# Substitutions in an antibody Fv against a pentapeptide repeat protein

The target was a pentapeptide repeat protein from Pseudomonadota.

Target sequence (residues cited without a prefix): MQVQIDSQTFDRTLPSTTGWEENSFWYCTFTGLNEEGGSIDSAFLSCKFAHCEWYWGLFNMAVFVGVKFTDCTFRGTSFAGCKFVECEFVRCHFTTDNLGGSCSFNDTRWYSCSQSGTRGIEHVFKDAF

Starting Fv (heavy chain H: and light chain L:, each numbered sequentially): VH: QVQLQESGPGLVKPSETLSLTCTVSGFNISNQQWHWVRQAPGKGLEWLGVIQGPDKALYNTPFTSRLTISVDTSKNQFSLKLSSVTAADTAVYYCARFGRSYFDHWGQGTLVTVSS VL: EIVLTQSPDFQSVTPKEKVTITCRASQSVESKLHWYQQKPDQSPKLLIKHASVLVSGIPSRFSGSGSGTDFTLTINSLEAEDAATYYCQQGRRLLRTFGQGTKLEIK

Structure prediction before any mutation:
């Protein structure tokens, strides 16, 4: 079931009835999430993520429009078929899992994104326009 | 609709390598998390490992030296190889898709017996 | 590693009775605790996700509760087809673990 979730703030966890599957989040704020594994295939429009961490996550066909990531860490996390449109990454880290496995970005597209103080996606901005 | 089906030899000799393949239909295997779980006769479920893409695998601690999970995207299959097997490796082997922290699709399971 | 301990290991039950199965985690798994039913010679079947959310198509006599470290699966008014082994599974850590199982048999 697809649900539009509007103007909500999620601190450290999502409620058990709210999931990452096939939802759209509009103007939502996510703080302090600490996720291990799991698939995320939602759309995020004008959302903010702060102090969130994903270990071995899978963003599968997820769409981010006008999203700001601040102080977020992605460890050994895969982005498959994702789209980032007008997104901003501030002091984020894309780094390895405990076994040295890197983040991956297969079929992932980036449009008009920016970064400051972010490590691990330098290749994105080298090939971006 | 996603379907998973295990295949491979049902009998393996001690010290040899157990080799199984999971064929996935109804969904593209690329960029998903695919798991192997086993169950010895009369025992509980034991998670073996996961693969996410061709180069990213993670194995349960007891199996790190013996287990390899791989993917073949051209055949929409992922595979398990467990080396140096003993009778303790006799089990039903399941492949499974990882959903959002839980296993949302399971194969039917295949029994592998390790015997002389 | 997060160890899940189920109780009881085995229970012989009478139809129509209420059955309660518990799962205790060695450390908090938040609400990322899931329950499976496995009948003989079948693969596991997901019953309850996220501690308390009933999966579509599962009878309403099944329910789950708990968070953190202590979780309960309840079968209200047991039916004969509910004879099976039940497993909890945590999804908080990438190294997935299962409880040892609880086998229910019909008297």
């Amino acid at each position: 079931m697809q649900v539009q979730i509007d103007s909500q703030t999620f601190d450290r966890t999502l409620p058990s009835t709210t999931g990452w599957e096939e939802n759209s989040f509009w103007y939502c704020t996510f703080t302090g999430l600490n996720e291990e594994g799991g698939s995320i295939d939602s759309a995020f429009l004008s959302c903010k993520f702060a102090h969130c961490e994903w270990y071995w996550g899978l963003f599968n066909m997820a769409v981010f429009v006008g999203v700001k990531f601040t102080d977020c860490t992605f460890r050994g996390t895969s982005f498959a078929g994702c789209k980032f449109v007008e997104c901003e990454f501030v002091r984020c880290h894309f780094t390895t899992d405990n076994l040295g496995g890197s983040c991956s970005f297969n079929d992932t597209r980036w449009y008009s994104c920016s970064q400051s103080g972010t490590r691990g996606i330098e290749h994105v901005f080298k090939d971006a326009f | 609709q996603v379907q998973l089906q295990e295949s491979g030899p049902g009998l393996v000799k001690p010290s040899e390598t157990l080799s199984l393949t999971c064929t996935v239909s109804g969904f593209n295997i690329s960029n998903q998390q695919w798991h192997w779980v086993r169950q010895a006769p009369g025992k509980g479920l034991e998670w073996l490992g996961v693969i996410q893409g061709p180069d990213k695998a993670l194995y349960n601690t007891p199996f790190t030296s013996r287990l390899t999970i791989s993917v073949d995207t051209s055949k929409n299959q992922f595979s398990l190889k467990l080396s140096s097997v003993t009778a303790a490796d006799t089990a039903v082997y399941y492949c499974a898709r990882f959903g959002r922290s839980y296993f949302d699709h399971w194969g039917q399971g295949t029994l592998v017996t390790v015997s002389s | 590693e997060i160890v899940l301990t189920q109780s009881p290991d085995f229970q012989s039950v009478t139809p129509k009775e209420k059955v309660t199965i518990t799962c205790r985690a060695s450390q908090s798994v938040e609400s990322k605790l899931h329950w499976y039913q496995q009948k003989p010679d079948q693969s596991p079947k997901l019953l309850i996700k996220h501690a308390s959310v009933l999966v579509s198509g599962i009878p309403s006599r099944f329910s789950g509760s708990g968070s953190g470290t202590d979780f309960t699966l309840t079968i209200n008014s047991l039916e004969a087809e509910d004879a099976a082994t039940y497993y909890c599974q945590q999804g908080r850590r990438l190294l997935r673990t299962f409880g040892q199982g609880t086998k229910l048999e019909i008297k």

All structures, and all judgments of whether a substitution strengthened, weakened or preserved binding, were computed rather than measured.

## Step 1: H:Q52K

H:Q52, in CDR-H2, lay against target W56 and S78 and hydrogen-bonded to S78. When lysine was put there, predicted affinity fell, so the starting design remained the parent sequence. The variant could not be placed reliably on the target, leaving no contacts to explain why a longer, charged side chain fared worse than the amide.

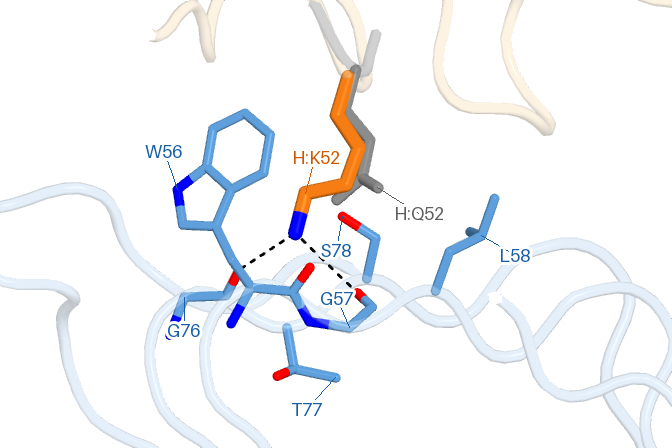
H:Q52K, with the old side chain in gray, the new one in orange, and target residues including W56, G76 and S78 in blue. Only one of the repeated predictions is pictured each time, with dashes for its possible hydrogen bonds; the description keeps to bonds found in a majority of the models.

## Step 2: H:F27M

H:F27, in CDR-H1, had no lasting contact with the target. With methionine included, the binder was predicted to track the parent sequence closely, and the substitution was not kept. Methionine did not engage the target either, which probably explains why exchanging these hydrophobic residues mattered little.

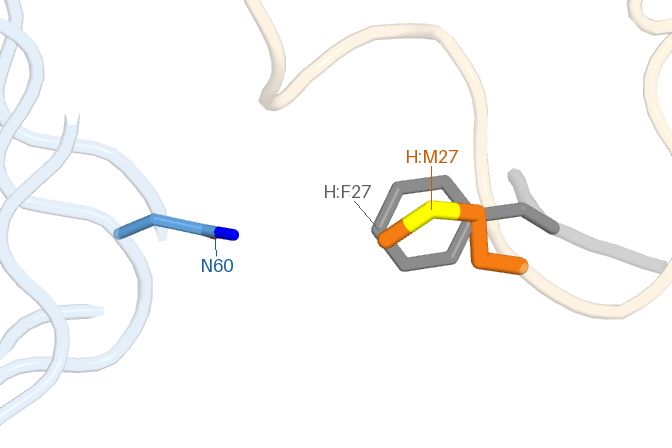
H:F27M, shown with target N60.

## Step 3: H:Q52R and H:F98L

Arginine replaced the glutamine beside target W56 and S78, while leucine replaced H:F98, a CDR-H3 residue that grazed target G38. When the pair was modeled, the complex was destabilized, and the parent sequence stood. No dependable binding geometry emerged. The result resembled step 1, although the effects of arginine and leucine could not be separated.

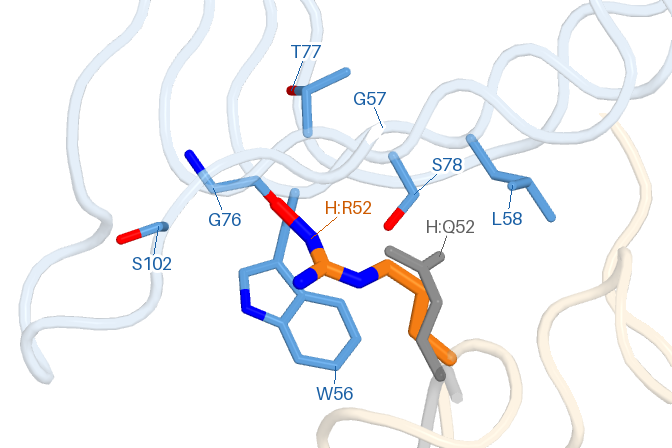
H:Q52R, shown with target W56, G76, S78 and S102.

## Step 4: L:K32Y, L:G91S and L:L94I

L:K32, in CDR-L1, formed a salt bridge with target E35. In CDR-L3, L:G91 brushed E36, while L:L94 rested against E36, Y55 and W56 and hydrogen-bonded to E36 through its backbone. With all three substitutions, the binder was predicted to hold the target more firmly, and it became the parent sequence.

L:Y32 replaced the salt bridge with a hydrogen bond, and L:S91 still only brushed E36. L:I94 kept the backbone bond and the aromatic contacts, which suit a branched hydrophobic residue. Elsewhere, H:K56 met target G76, and L:R92 bonded to the backbone of target N34. The loops may have settled more favorably, but no single substitution could be credited.

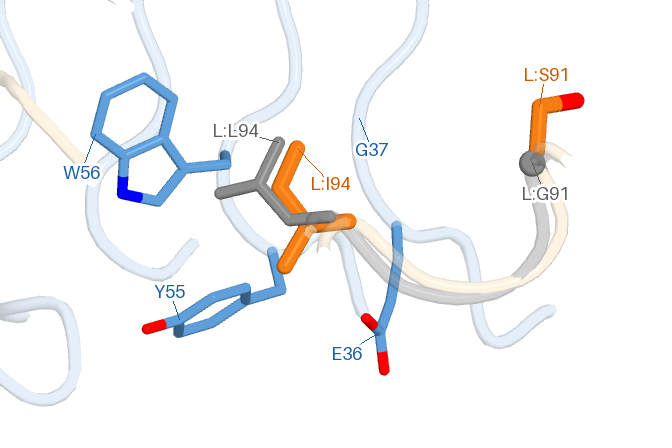
L:L94I and L:G91S, shown with target E36, G37, Y55 and W56.

## Step 5: H:F98R and L:Y32R

H:F98 only skimmed target G38, and L:Y32 hydrogen-bonded to E35. When arginine was put at both positions, computed affinity fell, and neither was kept.

H:R98 bonded to the backbone of target G37, L:R32 formed a salt bridge with E35, and H:K56 gained a hydrogen bond to S78. These contacts did not explain the loss. Possibly they failed to repay the cost of stripping water from large charged groups.

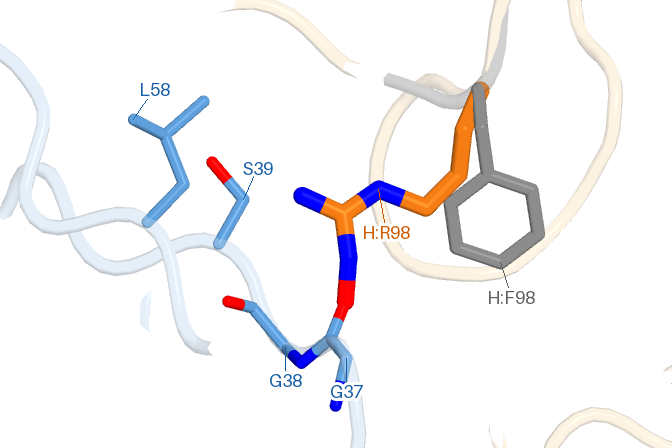
H:F98R, shown with target G37, G38, S39 and L58.

## Step 6: L:S31H

L:S31, in CDR-L1, sat against target S16. Carrying histidine there, the binder was expected to perform much like the parent sequence, which was retained. The ring touched the same serine, so its extra bulk apparently added nothing useful.

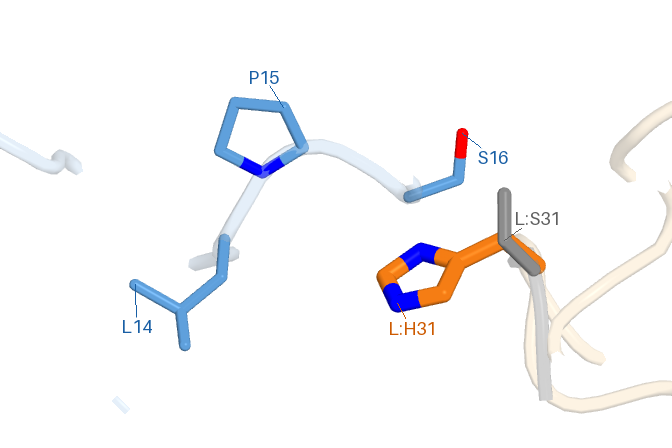
L:S31H, shown with target L14, P15 and S16.

## Step 7: H:K56I and L:I94W

H:K56, in CDR-H2, lay along target W56 and G76 and hydrogen-bonded to the S102 backbone. L:I94 touched Y55 and W56 and bonded to E36. When isoleucine and tryptophan were modeled in their places, the complex was severely destabilized, and both were discarded.

No trustworthy bound structure was obtained. Isoleucine cannot make lysine's side-chain hydrogen bond, and tryptophan may have crowded the target's aromatic rings. Either could have contributed.

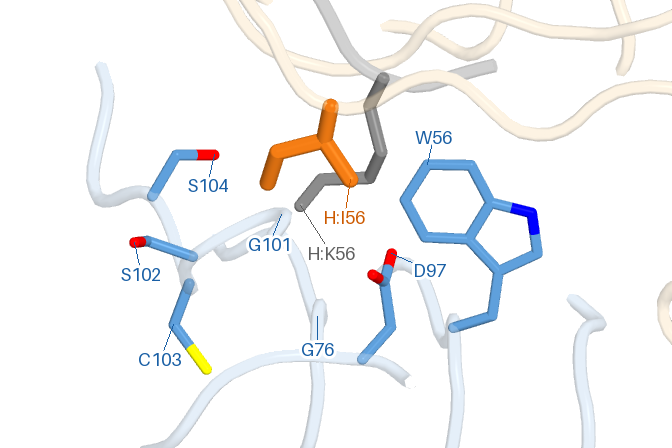
H:K56I, shown with target W56, G76, D97 and S102.

## Step 8: L:R96T

L:R96, in CDR-L3, made only glancing contact with target E36, G37 and G38. With threonine, the modeled binder held the target about as firmly, and the parent sequence stayed.

L:T96 made no persistent contact, while L:I94 gained packing against E36 and lost it against Y55. The arginine seemed to contribute little despite its acidic neighbor, a reminder that nearby opposite charges need not form a salt bridge.

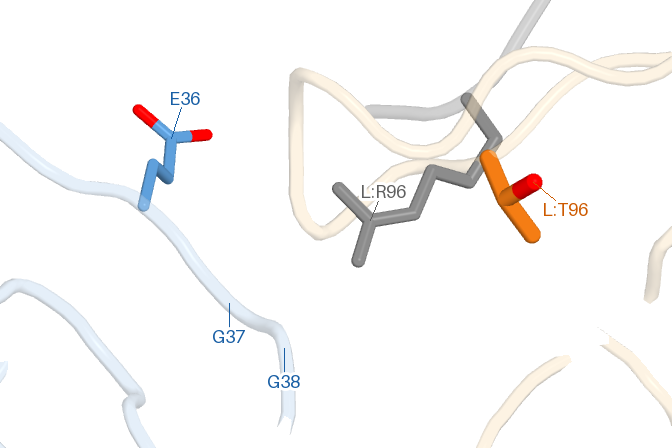
L:R96T, shown with target E36, G37 and G38.

## Step 9: H:Q32W and H:K56F

H:Q32, in CDR-H1, lightly touched target L58 and N60, while H:K56 engaged W56, G76 and the S102 backbone. When aromatic residues were put at both sites, predicted affinity fell steeply, and the pair was dropped.

The variant had no reliable placement. This was another large loss involving H:K56, suggesting that its flexible chain and charged tip mattered, although the bulky H:W32 could also have interfered.

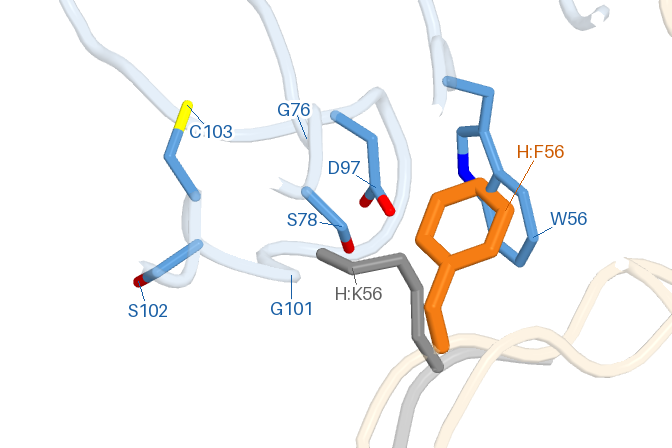
H:K56F, with the variant laid onto the earlier design's pose, shown with target W56, G76, D97 and S102.

## Step 10: H:R100S

H:R100, in CDR-H3, leaned on target E21 and formed salt bridges with E22 and D41. With serine included instead, the binder was predicted to outbind the parent sequence, and it took that role.

H:S100 nestled against target W20 and E21 and hydrogen-bonded to E21. H:G99 gained a backbone-to-backbone hydrogen bond with S39, and H:Q33 now touched G38 and bonded to its backbone. Because the substitution came alone, the gain belonged to it. The smaller side chain probably let the heavy chain sit closer to the target backbone, outweighing the lost salt bridges.

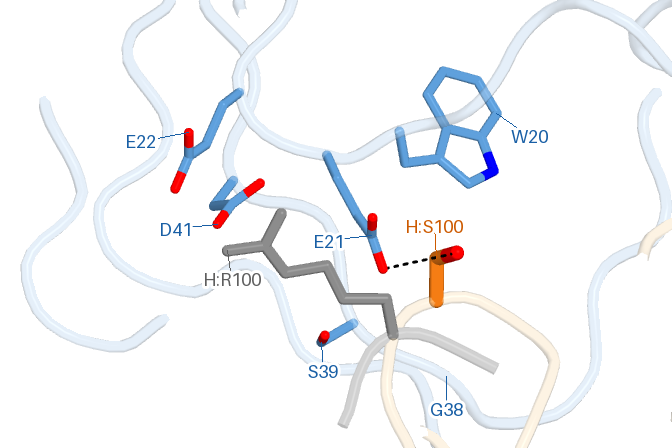
H:R100S, shown with target W20, E21, E22, S39 and D41.

## Step 11: H:N31T and H:A57P

H:N31, in CDR-H1, touched target A80 and hydrogen-bonded through its backbone to N60. H:A57, in CDR-H2, grazed W56 and L99. When threonine and proline were modeled there, the complex was destabilized, and the parent sequence was unchanged.

H:T31 kept the A80 contact but lost the N60 bond, and H:P57 only skimmed W56. H:Q33 lost its G38 packing and a bond to the W56 backbone while gaining contact with L58, and H:Q52 gained contacts with G57 and S78. Both new residues restrict backbone geometry, so either may have shifted the loops unfavorably.

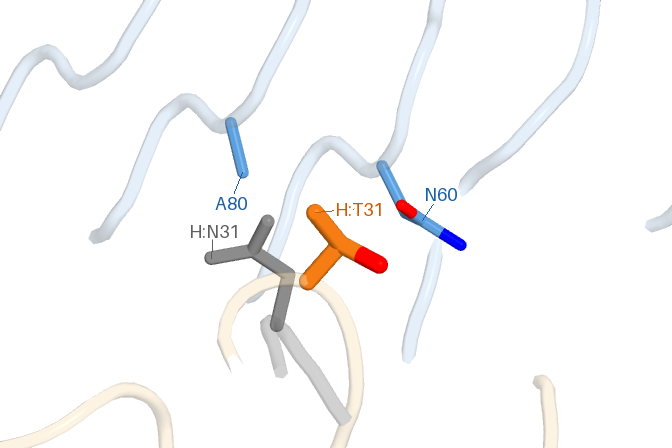
H:N31T, shown with target N60 and A80.

## Step 12: H:N31T, L:E30G and L:I94L

Here the substitution beside target N60 and A80 had different partners. L:E30, in CDR-L1, just reached T13, and L:I94 engaged E36, Y55 and W56. With the three substitutions, the binder was predicted to hold the target less firmly, and none was kept.

L:L94 preserved isoleucine's contacts, L:G30 had no lasting contact, and H:Q52 gained a bond to the target G57 backbone. H:T31 again lacked the N60 bond, making it a plausible shared cause in steps 11 and 12, though it was never tested alone.

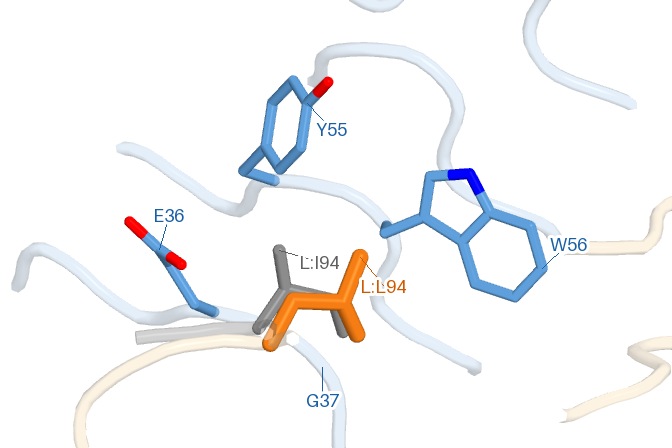
L:I94L, shown with target E36, G37, Y55 and W56.

## Step 13: H:K56S and L:R92N

In this parent sequence, H:K56 lay against target W56 and G76, bonded to the G76 backbone and formed a salt bridge with D97. L:R92, in CDR-L3, bonded to the N34 backbone. When serine and asparagine were put in, computed affinity dropped sharply, and the variant was set aside.

Its bound arrangement was uncertain. Both substitutions shortened a side chain and removed a positive charge, which may have cost both reach and attraction to this acidic target.

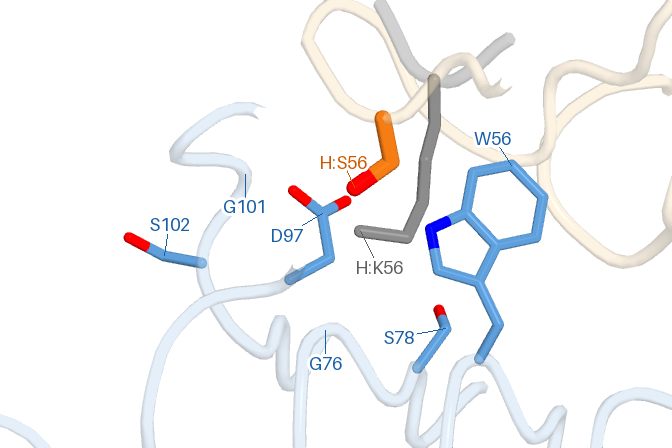
H:K56S, shown with target W56, G76, D97 and S102.

## Step 14: H:L58M, H:S100R and L:R92E

H:L58, in CDR-H2, rested on target W56 and L99. H:S100 engaged W20 and E21, and L:R92 bonded to the N34 backbone. With all three substitutions included, the binder was expected to underperform the parent sequence by a wide margin, and it was not carried forward.

No convincing complex was available to inspect. Restoring H:R100 undid step 10, and L:E92 may have been repelled by target E35 and E36. Methionine's share was unknown.

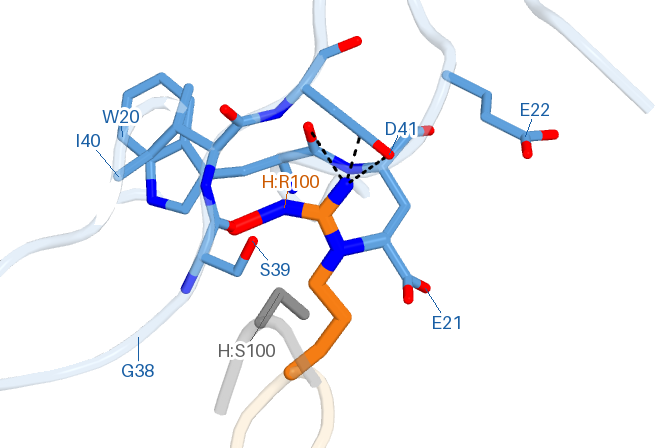
H:S100R, shown with target W20, E21, E22 and D41.

## Step 15: H:F98L and H:G99R

In CDR-H3, H:F98 now pressed against target G38, and the H:G99 backbone bonded to that of S39. When leucine and arginine were modeled there, the complex was stabilized, giving a new parent sequence.

H:L98 kept the G38 contact, and H:R99 formed salt bridges with E22 and D41, the partners given up in step 10. H:S100 took over the S39 backbone bond, H:Y102 met E21, and L:S31 met S16, although H:Q33 lost G38 and L:V53 lost S16. Arginine at H:99 apparently allowed charge pairing and backbone bonding together. The smaller leucine may have made room, but neither substitution was isolated.

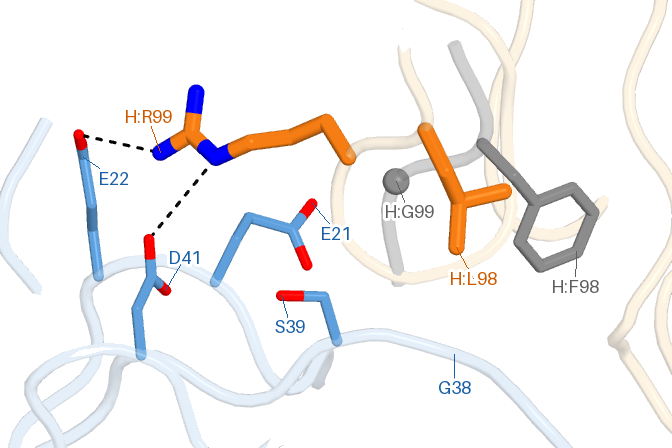
H:G99R and H:F98L, shown with target E21, E22, G38, S39 and D41.

## Step 16: L:S31G

L:S31 rested against target S16. With glycine, the binder was computed to hold the target about as firmly, so serine stayed. The S16 contact faded and L:S52 lost its hydrogen bond to S16, while H:Q33 regained its bond to the G38 backbone. Together with step 6, this suggested that side-chain size mattered little here.

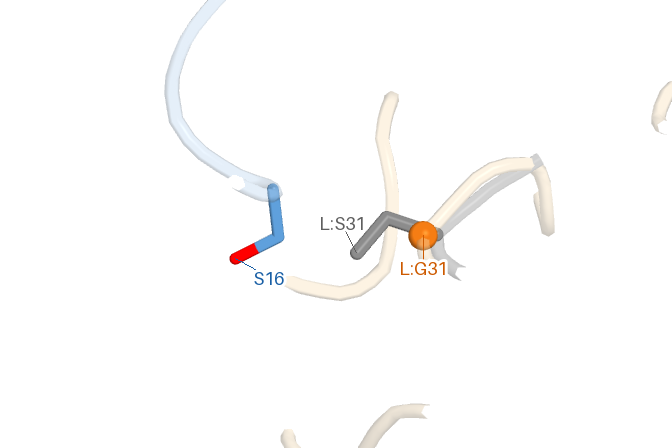
L:S31G, shown with target S16.

## Step 17: H:Q52K and L:Y32K

H:Q52 touched target W56 and L58 and hydrogen-bonded to S78 and the G57 backbone, while L:Y32 bonded to E35. When lysine was put at both positions, predicted affinity rose, and both were kept.

H:K52 lay against W56 and S78, retained glutamine's hydrogen bonds and added one to the G76 backbone. L:K32 restored the E35 salt bridge, and H:Q33 bonded to the G38 backbone. Meanwhile, H:K56 gave up W56 and G76.

Lysine's amino group suits backbone carbonyls, yet H:Q52K alone had fared worse in step 1. The intervening substitutions may have positioned it better, or L:K32 may have supplied the gain.

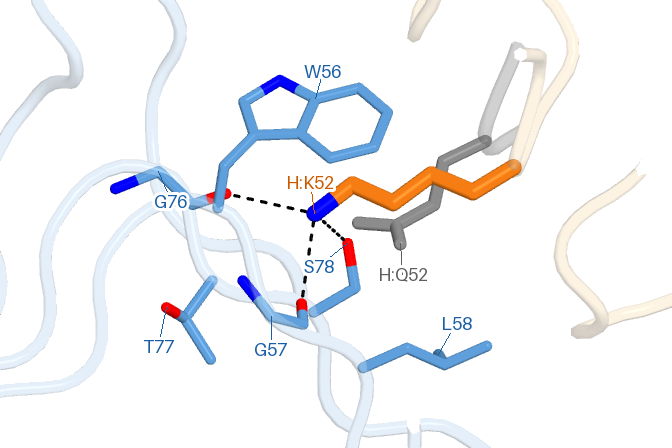
H:Q52K, shown with target W56, G57, G76 and S78.

## The resulting design

The best design overall came from step 17: VH: QVQLQESGPGLVKPSETLSLTCTVSGFNISNQQWHWVRQAPGKGLEWLGVIKGPDKALYNTPFTSRLTISVDTSKNQFSLKLSSVTAADTAVYYCARLRSSYFDHWGQGTLVTVSS VL: EIVLTQSPDFQSVTPKEKVTITCRASQSVESKLHWYQQKPDQSPKLLIKHASVLVSGIPSRFSGSGSGTDFTLTINSLEAEDAATYYCQQSRRILRTFGQGTKLEIK

It carried H:Q52K, H:F98L, H:G99R, H:R100S, L:G91S and L:L94I, with L:K32 back to its starting identity. It was predicted to bind far better than the starting Fv, and its interface was modeled with confidence.

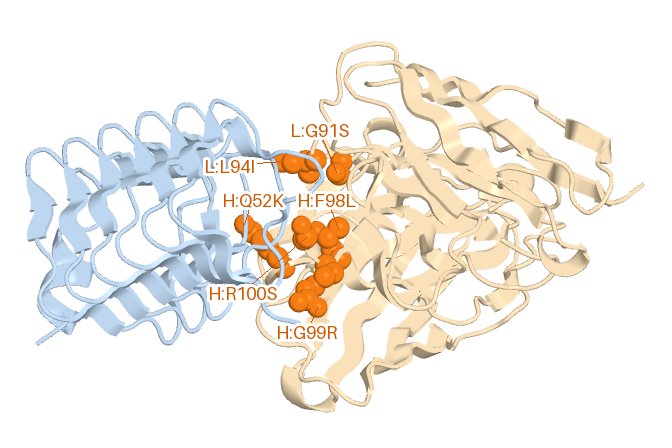
The whole final complex, with the target in pale blue, the binder in pale orange, and side chains that differ from the start as orange spheres.

## What this target wants from a binder

The predictions favored a CDR-H3 that reached both the target's acidic side chains and its backbone. That meant arginine at H:99 for E22 and D41, a small polar serine at H:100 for E21 and S39, and a hydrophobic residue at H:98 against G38. In the light chain, L:K32, L:K49 and L:R93 paired with target E35, E21 and E36 respectively, although the last two pairings were never probed by substitution.

Around target W56, the favored design placed the aliphatic H:V50, H:L58 and L:I94. Nearby, H:K52 and H:K56 donated hydrogen bonds to the target backbone, although lysine at H:52 was favored only in the later sequence and alongside L:K32. Asparagine at H:31 went with an intact backbone bond to target N60.

The predictions argued most strongly against variants that replaced H:K56 or L:R92. They also disfavored those carrying H:T31, H:R52, H:R98 with L:R32, or tryptophan at H:32 or L:94, though all of these were tested only in combination. The substitutions tried at H:27, L:31 and L:96 made little difference. Positive charge therefore appeared useful only where it could reach a partner while preserving the surrounding fit.